# Changes to a minibinder against an HflD homolog

The target was the high frequency lysogenization protein HflD homolog from Gammaproteobacteria.

Target sequence: MSNVNRQKTLALAAIFQAAALADSLARRGTADPQAMKTLLESIVVFDTDNPEAIYGTVHQLSIGLRSLENCLTVGGFNDNEHYAHQLEYALGVIQLESQLSKSDKLLNTLRARLEQTQKQLVHVDNDICHQTIINNFAGAYVDTVGTLRFRLQIKGNQQKLQTVGVPEQVRAVLLAGIRAAWLWKRLGGRRWHLLFTRGSILEELRLLIKELRNL

Starting binder sequence: MEEEIEKLLELLKDAAAALNSDDPDNSDYKFEVYAFKAIRFFEKLKDSGDLDPEEREFFLKLISEIIEAYKKRLEEEEEDDDDDDDDGISL

Predicted starting complex, target first:
Amino acid sequence: MSNVNRQKTLALAAIFQAAALADSLARRGTADPQAMKTLLESIVVFDTDNPEAIYGTVHQLSIGLRSLENCLTVGGFNDNEHYAHQLEYALGVIQLESQLSKSDKLLNTLRARLEQTQKQLVHVDNDICHQTIINNFAGAYVDTVGTLRFRLQIKGNQQKLQTVGVPEQVRAVLLAGIRAAWLWKRLGGRRWHLLFTRGSILEELRLLIKELRNL
Amino acid sequence: MEEEIEKLLELLKDAAAALNSDDPDNSDYKFEVYAFKAIRFFEKLKDSGDLDPEEREFFLKLISEIIEAYKKRLEEEEEDDDDDDDDGISL
């Protein structure tokens, strides 16, 4: 029973990690490499609903857990424009997943592209963060998610967003966020939970953050 | 203070406009963004003491009405989503 709430909150943290990394890429042109690796690896993990099997340890989601906490608390959200952007991106990822999941054609196209990308890993020593792999994820995003009527806008430093490789990293991270949103929904997550059951989410989140500190 | 109250009113107006939008692909997202911002801003003003009791009651009532309207929309969306089978797993 509490394990289901833990699993939902881990999937939700993965959504917010994607949002936080997209925000970092848009503002600085870079993102935390370990947090990025965790999310990109999840994109090609098929046929499991276990967040711990997908993402690993709680520490590997630390950026997402902290983003979620700050977006849900008064001090973090209202005093920091970055958390307002991260909330917008997380909600946008949930909307993108909702629309993508209504199209069997787009889901089949995406799956085929991800399987092709998975086969390409051997050519880059299984480096999921290799720019060739990120470019393949970004192409899969453009050909599927990019055809949806809903458009998620990423705001930031225009020079950084125009830097070679940065738009592709943003798309790959957003694709990982969509994968996390799909998992979250399968674990019982619903979009109204962020508005109506915020206290319950914060309670579970505090337990997970306590694990980060080995308390 | 009056500028902050006007900002809160604008956020709530934008949330209500999103609910009444004829753009079903974007309306839930827009509502959620504006509503979340409005609720967090209202809580900031309440915690800082910038709202008198009449203002607090007014905004609480307005937020409650907008939330109830959104719940009705979500119930309609859930009826449409019942056509989805969980058998077909992708991603």

All structures and binding effects described here, however plausible, were computed rather than measured.

## Trial 1: Tyr29 to Arg, Lys44 to Glu

In the binder's second helix, Tyr29 lay against the target's Leu91, Gly92, Gln95 and Phe150 and hydrogen-bonded to its Glu88 backbone. Binder Lys44 grazed target Val74.

Predicted binding was sharply reduced, and the model could not place the binder reliably. Losing a ring from a largely nonpolar site was a plausible cause, though the changes were not separated.

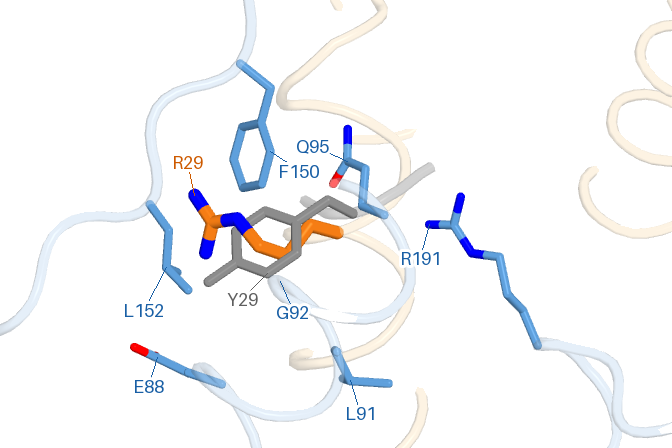
Tyr29 to Arg near target Glu88, Leu91 and Phe150, with the old side chain gray, the new one orange and target residues blue. Dashes in these pictures mark polar contacts in a single prediction; the discussion ignores those that don't recur across predictions.

## Trial 2: Ser90 to Val

Ser90, in the binder's tail, brushed target Trp182. Predicted binding was unchanged. Valine only skimmed target Arg111 and Trp182, and a new contact between binder Leu91 and that tryptophan brought no evident benefit.

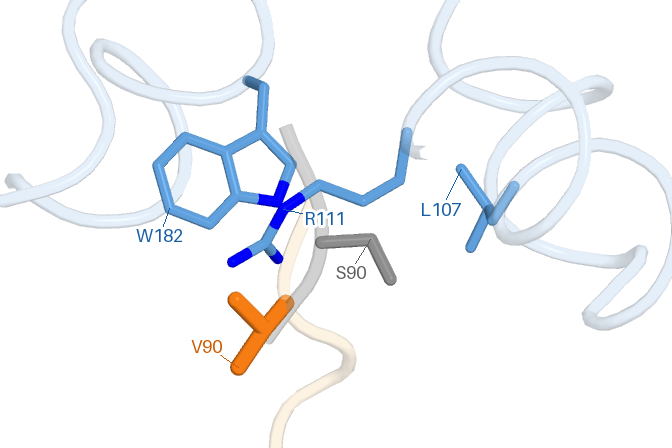
Ser90 to Val beside target Arg111 and Trp182.

## Trial 3: Glu32 to Gln, Phe41 to His

In helix 2, binder Glu32 touched target Leu91 and formed a salt bridge with target Arg191. Phe41 had no lasting partner.

Predicted affinity stayed about level. Gln32 kept the packing and His41 remained unengaged. Binder Glu77 now paired with Arg191, perhaps replacing the lost bridge.

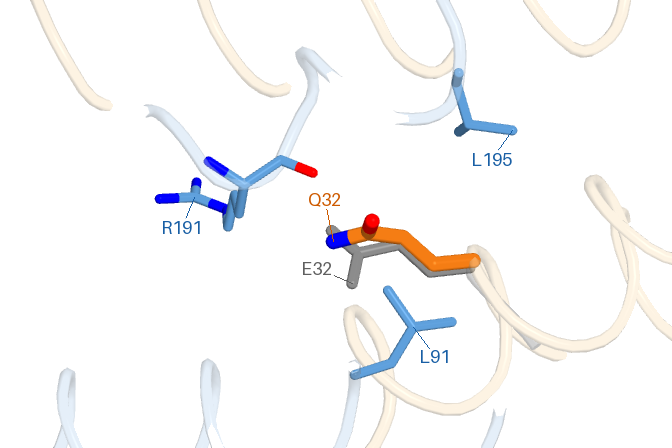
Glu32 to Gln near target Leu91 and Arg191.

## Trial 4: Ile67 to Ser

Ile67, in the binder's third helix, rested on target Phe196. Predicted affinity was higher, and this variant became the parent sequence.

Serine still touched Phe196, while binder Phe36 gained contact with target Phe77. A smaller side chain may have let the helices settle better, but the contacts gave no clear explanation.

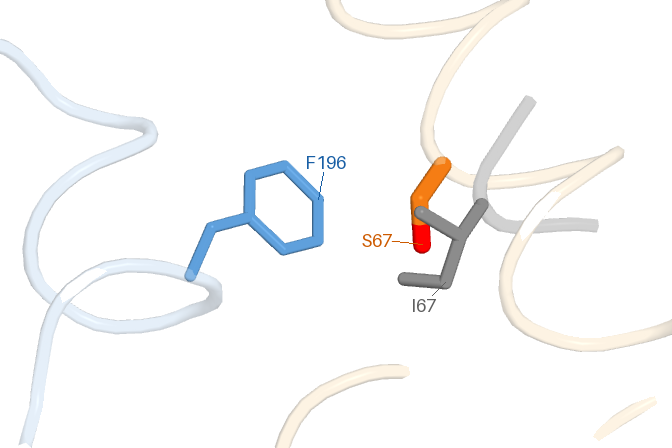
Ile67 to Ser beside target Phe196.

## Trial 5: Asp82 to Glu

Asp82, in the binder's acidic tail, made no persistent target contact. The model showed no real difference in binding. Glutamate kept the charge and likewise found no partner.

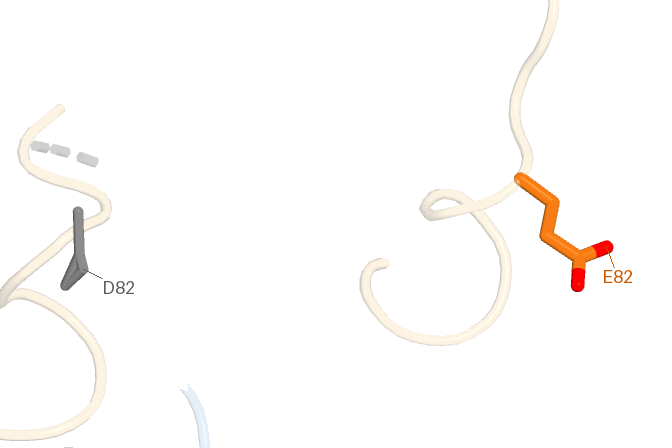
Asp82 to Glu, with the old binder overlaid on the new pose and no target residue close enough to draw.

## Trial 6: Phe36 to Leu, Ile39 to Met

Binder Phe36, in helix 2, sat among the target's Leu72, Phe77, Leu87, Leu194 and Leu195. Ile39 only approached target Leu195, Phe196 and Arg198.

The variant was less likely to bind, by the model. The pose shifted, and Leu36 reached target Leu91 but lost Leu72 and Phe77, while Met39 met Leu195. Leucine probably filled this hydrophobic pocket less well than a ring.

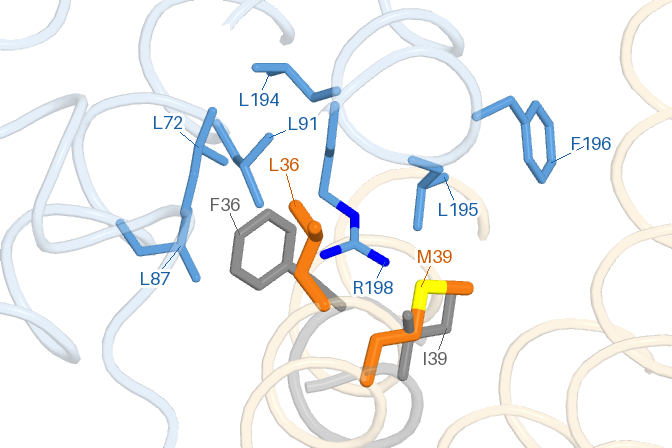
Phe36 to Leu and Ile39 to Met near target Leu72, Leu87 and Leu195.

## Trial 7: Ala35 to Leu

Binder Ala35, also in helix 2, lightly touched target Leu195. Predicted affinity was lower.

Leucine reached target Phe196, but binder Glu32 lost its packing against target Arg191, and binder Arg40 its hydrogen bond to the target's Leu72 backbone. The extra bulk may have unsettled the helix.

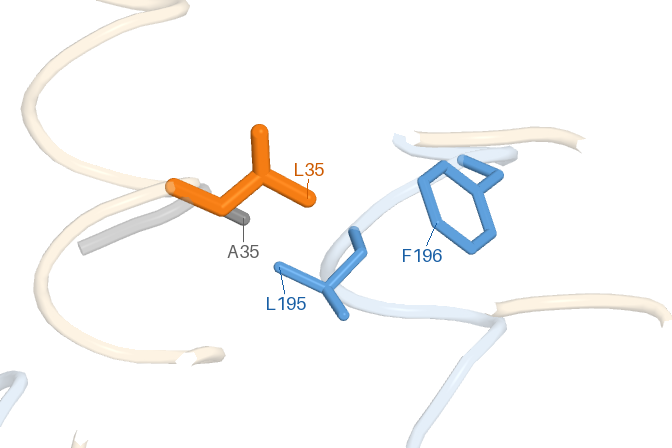
Ala35 to Leu near target Leu195 and Phe196.

## Trial 8: Asp83 to Ser, Ile89 to Val

Neither of these binder tail residues held a steady contact. Predicted binding was essentially the same. Their replacements were equally detached, so the interface probably had little to gain or lose.

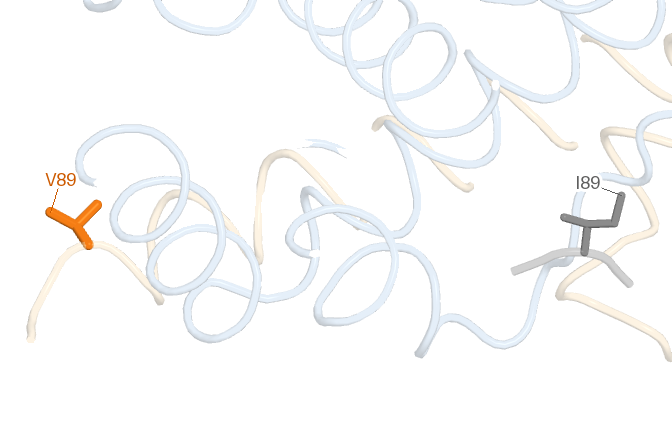
Ile89 to Val, with the old binder overlaid on the new pose and no target residue within drawing range.

## Trial 9: Asp25 to His, Asn26 to Tyr

In the loop before helix 2, binder Asp25 formed a salt bridge with target Arg149, and its backbone hydrogen-bonded to target Gln95 and Gln99. Asn26 grazed target Phe150.

Predicted binding was improved, and both changes entered the parent sequence. His25 gave up the bridge but still touched Arg149 and bonded to both glutamines. Tyr26 lay against Phe150 and hydrogen-bonded to the target backbone at Arg149 and Arg151. Its ring and hydroxyl plausibly suited that loop, although neither change was tested alone.

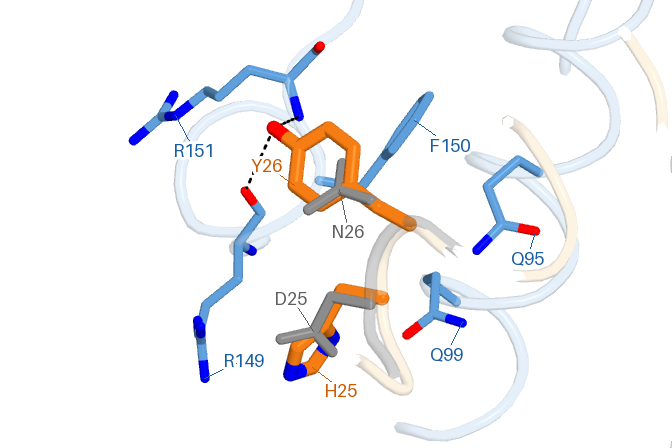
Asp25 to His and Asn26 to Tyr near target Gln95, Gln99, Arg149 and Phe150.

## Trial 10: Phe36 to Ala, Ile39 to Met

Binder Phe36 occupied the target's leucine-rich pocket, with Ile39 at the margin near target Leu195 and Phe196.

Predicted affinity fell. Ala36 scarcely reached the pocket walls, Met39 touched Phe196, and binder Glu43 lost its salt bridge with target Arg198. An underfilled pocket was again the likely cause, though Met39 accompanied both losses.

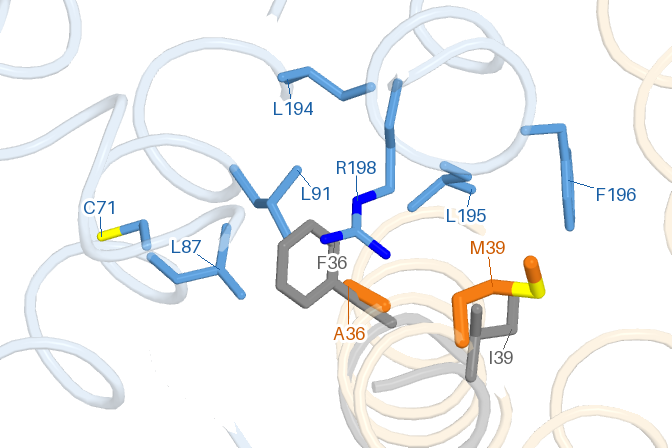
Phe36 to Ala and Ile39 to Met near target Leu87, Leu195 and Phe196.

## Trial 11: Tyr26 to Leu, Tyr70 to His

Binder Tyr26 gripped the target's Arg149 to Arg151 loop, while Tyr70, in helix 3, covered target Leu195.

By the model, the variant was far less likely to bind. Leu26 still touched target Phe150 but had no hydroxyl for the backbone hydrogen bonds, and His70 nearly lost Leu195. Either loss could have mattered.

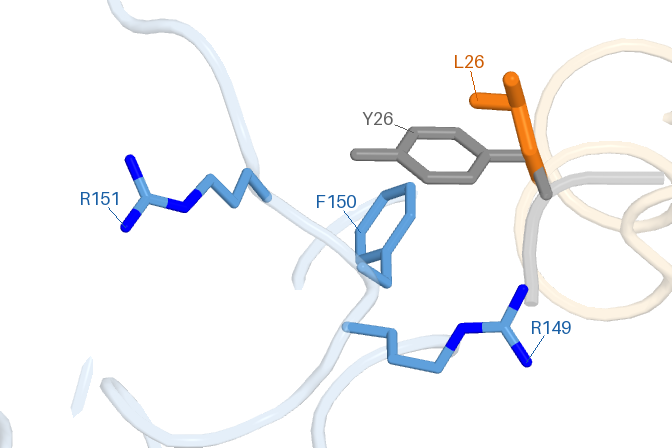
Tyr26 to Leu beside target Arg149, Phe150 and Arg151.

## Trial 12: Tyr26 to Asn, Tyr29 to His

Both binder tyrosines touched target Phe150 and hydrogen-bonded to the target's backbone. Predicted binding was reduced.

Asn26 lost those bonds. His29 kept much of the packing and bonded to the backbone of target Glu88 and Gly92, but the pose shifted and binder Lys37 lost its salt bridge with Glu88. The shorter side chains may have anchored this end less firmly.

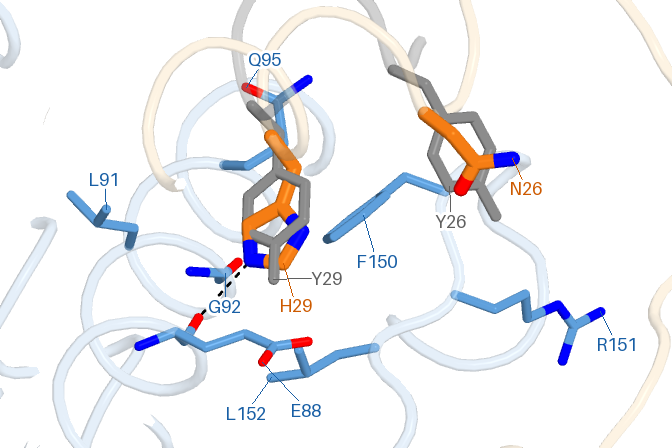
Tyr26 to Asn and Tyr29 to His near target Glu88, Gly92 and Phe150.

## Trial 13: Asp47 to Ile

Late in helix 2, binder Asp47 skimmed target Val74. Predicted affinity hardly moved. Isoleucine made fuller contact with Val74, but this spot was perhaps too peripheral to matter.

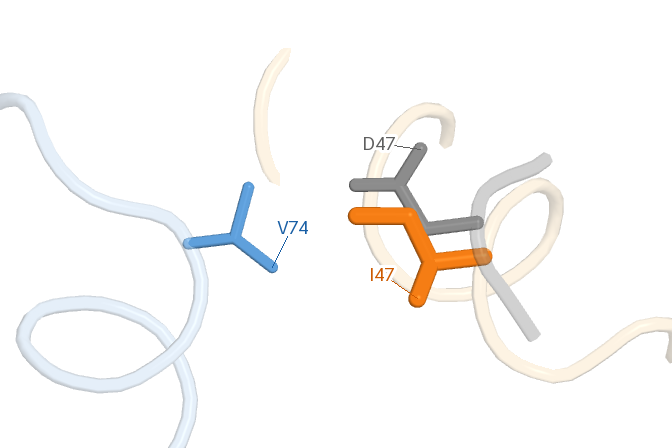
Asp47 to Ile beside target Val74.

## Trial 14: His25 to Tyr, Tyr29 to Arg

Binder His25 engaged target Gln95, Gln99 and Arg149, and Tyr29 lay over target Leu91, Gly92 and Phe150.

Predicted affinity was much lower, and no dependable pose emerged. Arg29 had now given this result with different accompanying changes, suggesting that the site tolerated a long, charged side chain poorly.

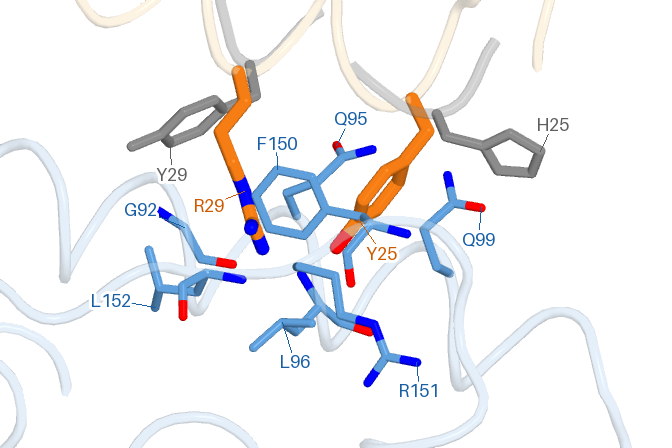
His25 to Tyr and Tyr29 to Arg, overlaid on the earlier pose near target Gln95, Gln99 and Phe150.

## Trial 15: Phe36 to Tyr, Asp85 to Trp

Binder Phe36 filled the hydrophobic pocket, and Asp85, in the tail, brushed target Lys102.

Predicted binding held steady. Tyr36 kept the pocket contacts, touched target Arg198 and hydrogen-bonded to the target's Cys71 backbone, while Trp85 found no partner. The ring seemed to matter more than the added hydroxyl.

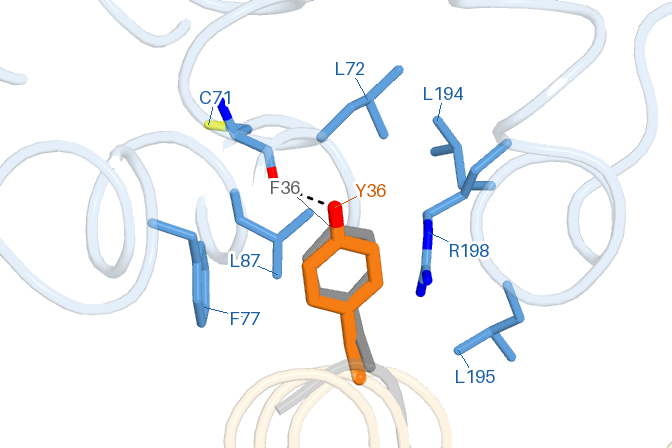
Phe36 to Tyr among target Cys71, Leu72, Phe77 and Leu195.

## Trial 16: Lys37 to Leu, Asp81 to Tyr

Binder Lys37, in helix 2, leaned on target Phe77 and paired with target Glu88. In the tail, Asp81 paired with target Lys102.

Predicted binding was greatly reduced. Leu37 still touched Phe77, but Tyr81 was unengaged and both salt bridges were gone. Since other tail changes had mattered little, Lys37 was the likelier contributor, though this was unproven.

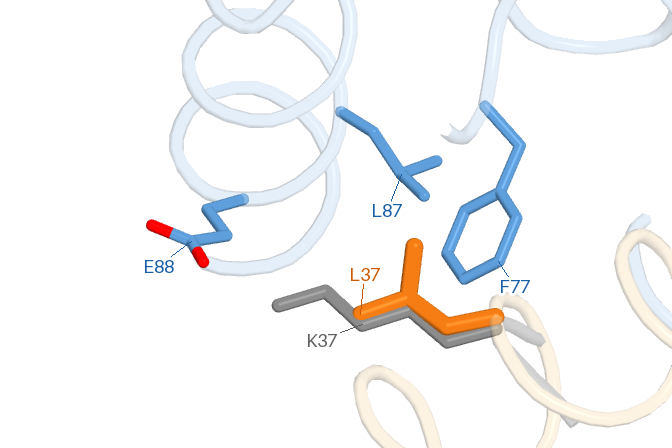
Lys37 to Leu near target Phe77 and Glu88.

## Trial 17: Asp28 to Ile, Arg40 to Phe

In helix 2, binder Asp28 formed a salt bridge with target Arg191. Arg40 touched target Phe77 and hydrogen-bonded to the target's Leu72 backbone, but lay close to the similarly charged target Arg198.

This variant was more likely to bind, by the model, and became the parent sequence. Ile28 rested against Arg191, while Phe40 spread across target Leu72, Thr73, Val74, Phe77 and Arg198. Broader nonpolar contact and relief of charge repulsion could explain the gain, but the changes shared the credit.

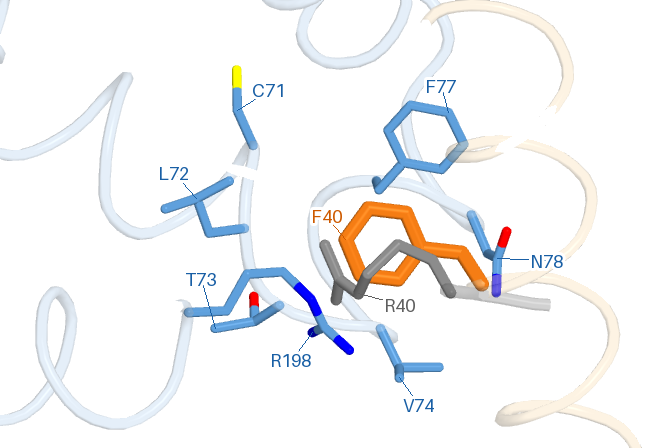
Arg40 to Phe among target Leu72, Val74, Phe77 and Arg198.

## Trial 18: Lys30 to Asp, Ile39 to Met

In helix 2, binder Lys30 had no stable target contact, and Ile39 grazed target Leu195 and Arg198.

Predicted binding was unchanged. Asp30 stayed free and Met39 leaned on Arg198. This tolerance of methionine pointed to position 36 as the source of the losses in trials 6 and 10.

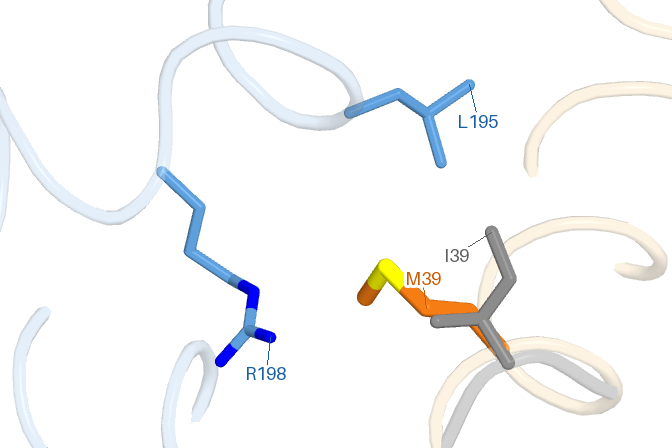
Ile39 to Met near target Leu195 and Arg198.

## The resulting design

The best design came from trial 17 and carried Asp25 to His, Asn26 to Tyr, Asp28 to Ile, Arg40 to Phe and Ile67 to Ser. Its interface was confidently modelled, and its predicted binding was far better than at the start.

Final binder sequence: MEEEIEKLLELLKDAAAALNSDDPHYSIYKFEVYAFKAIFFFEKLKDSGDLDPEEREFFLKLISEISEAYKKRLEEEEEDDDDDDDDGISL

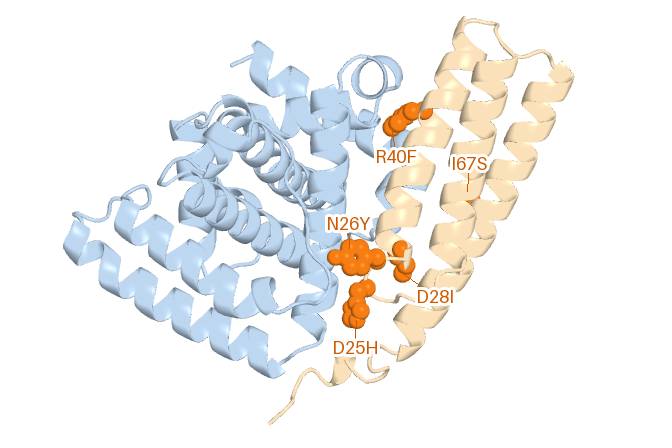
The final complex, with the target pale blue, the binder pale orange and side chains differing from the start as orange spheres.

## What this target wants from a binder

The predictions favored aromatic residues along helix 2 and the preceding loop: Tyr26 at the target's Phe150 loop, Tyr29 over target Leu91 and Gly92, Phe or Tyr at 36 in the leucine-rich pocket, and Phe40 beside target Phe77. His25 and Ile28 accompanied the gains. The model also favored keeping binder Lys37 opposite target Glu88, Tyr70 on target Leu195, and small residues at 35 and 67, though only those last two were tested singly.

The predictions argued against arginine at binder position 29, a smaller nonaromatic residue at 36, leucine at 35, and removing tyrosine from 26. Changes confined to the tail offered no predicted benefit.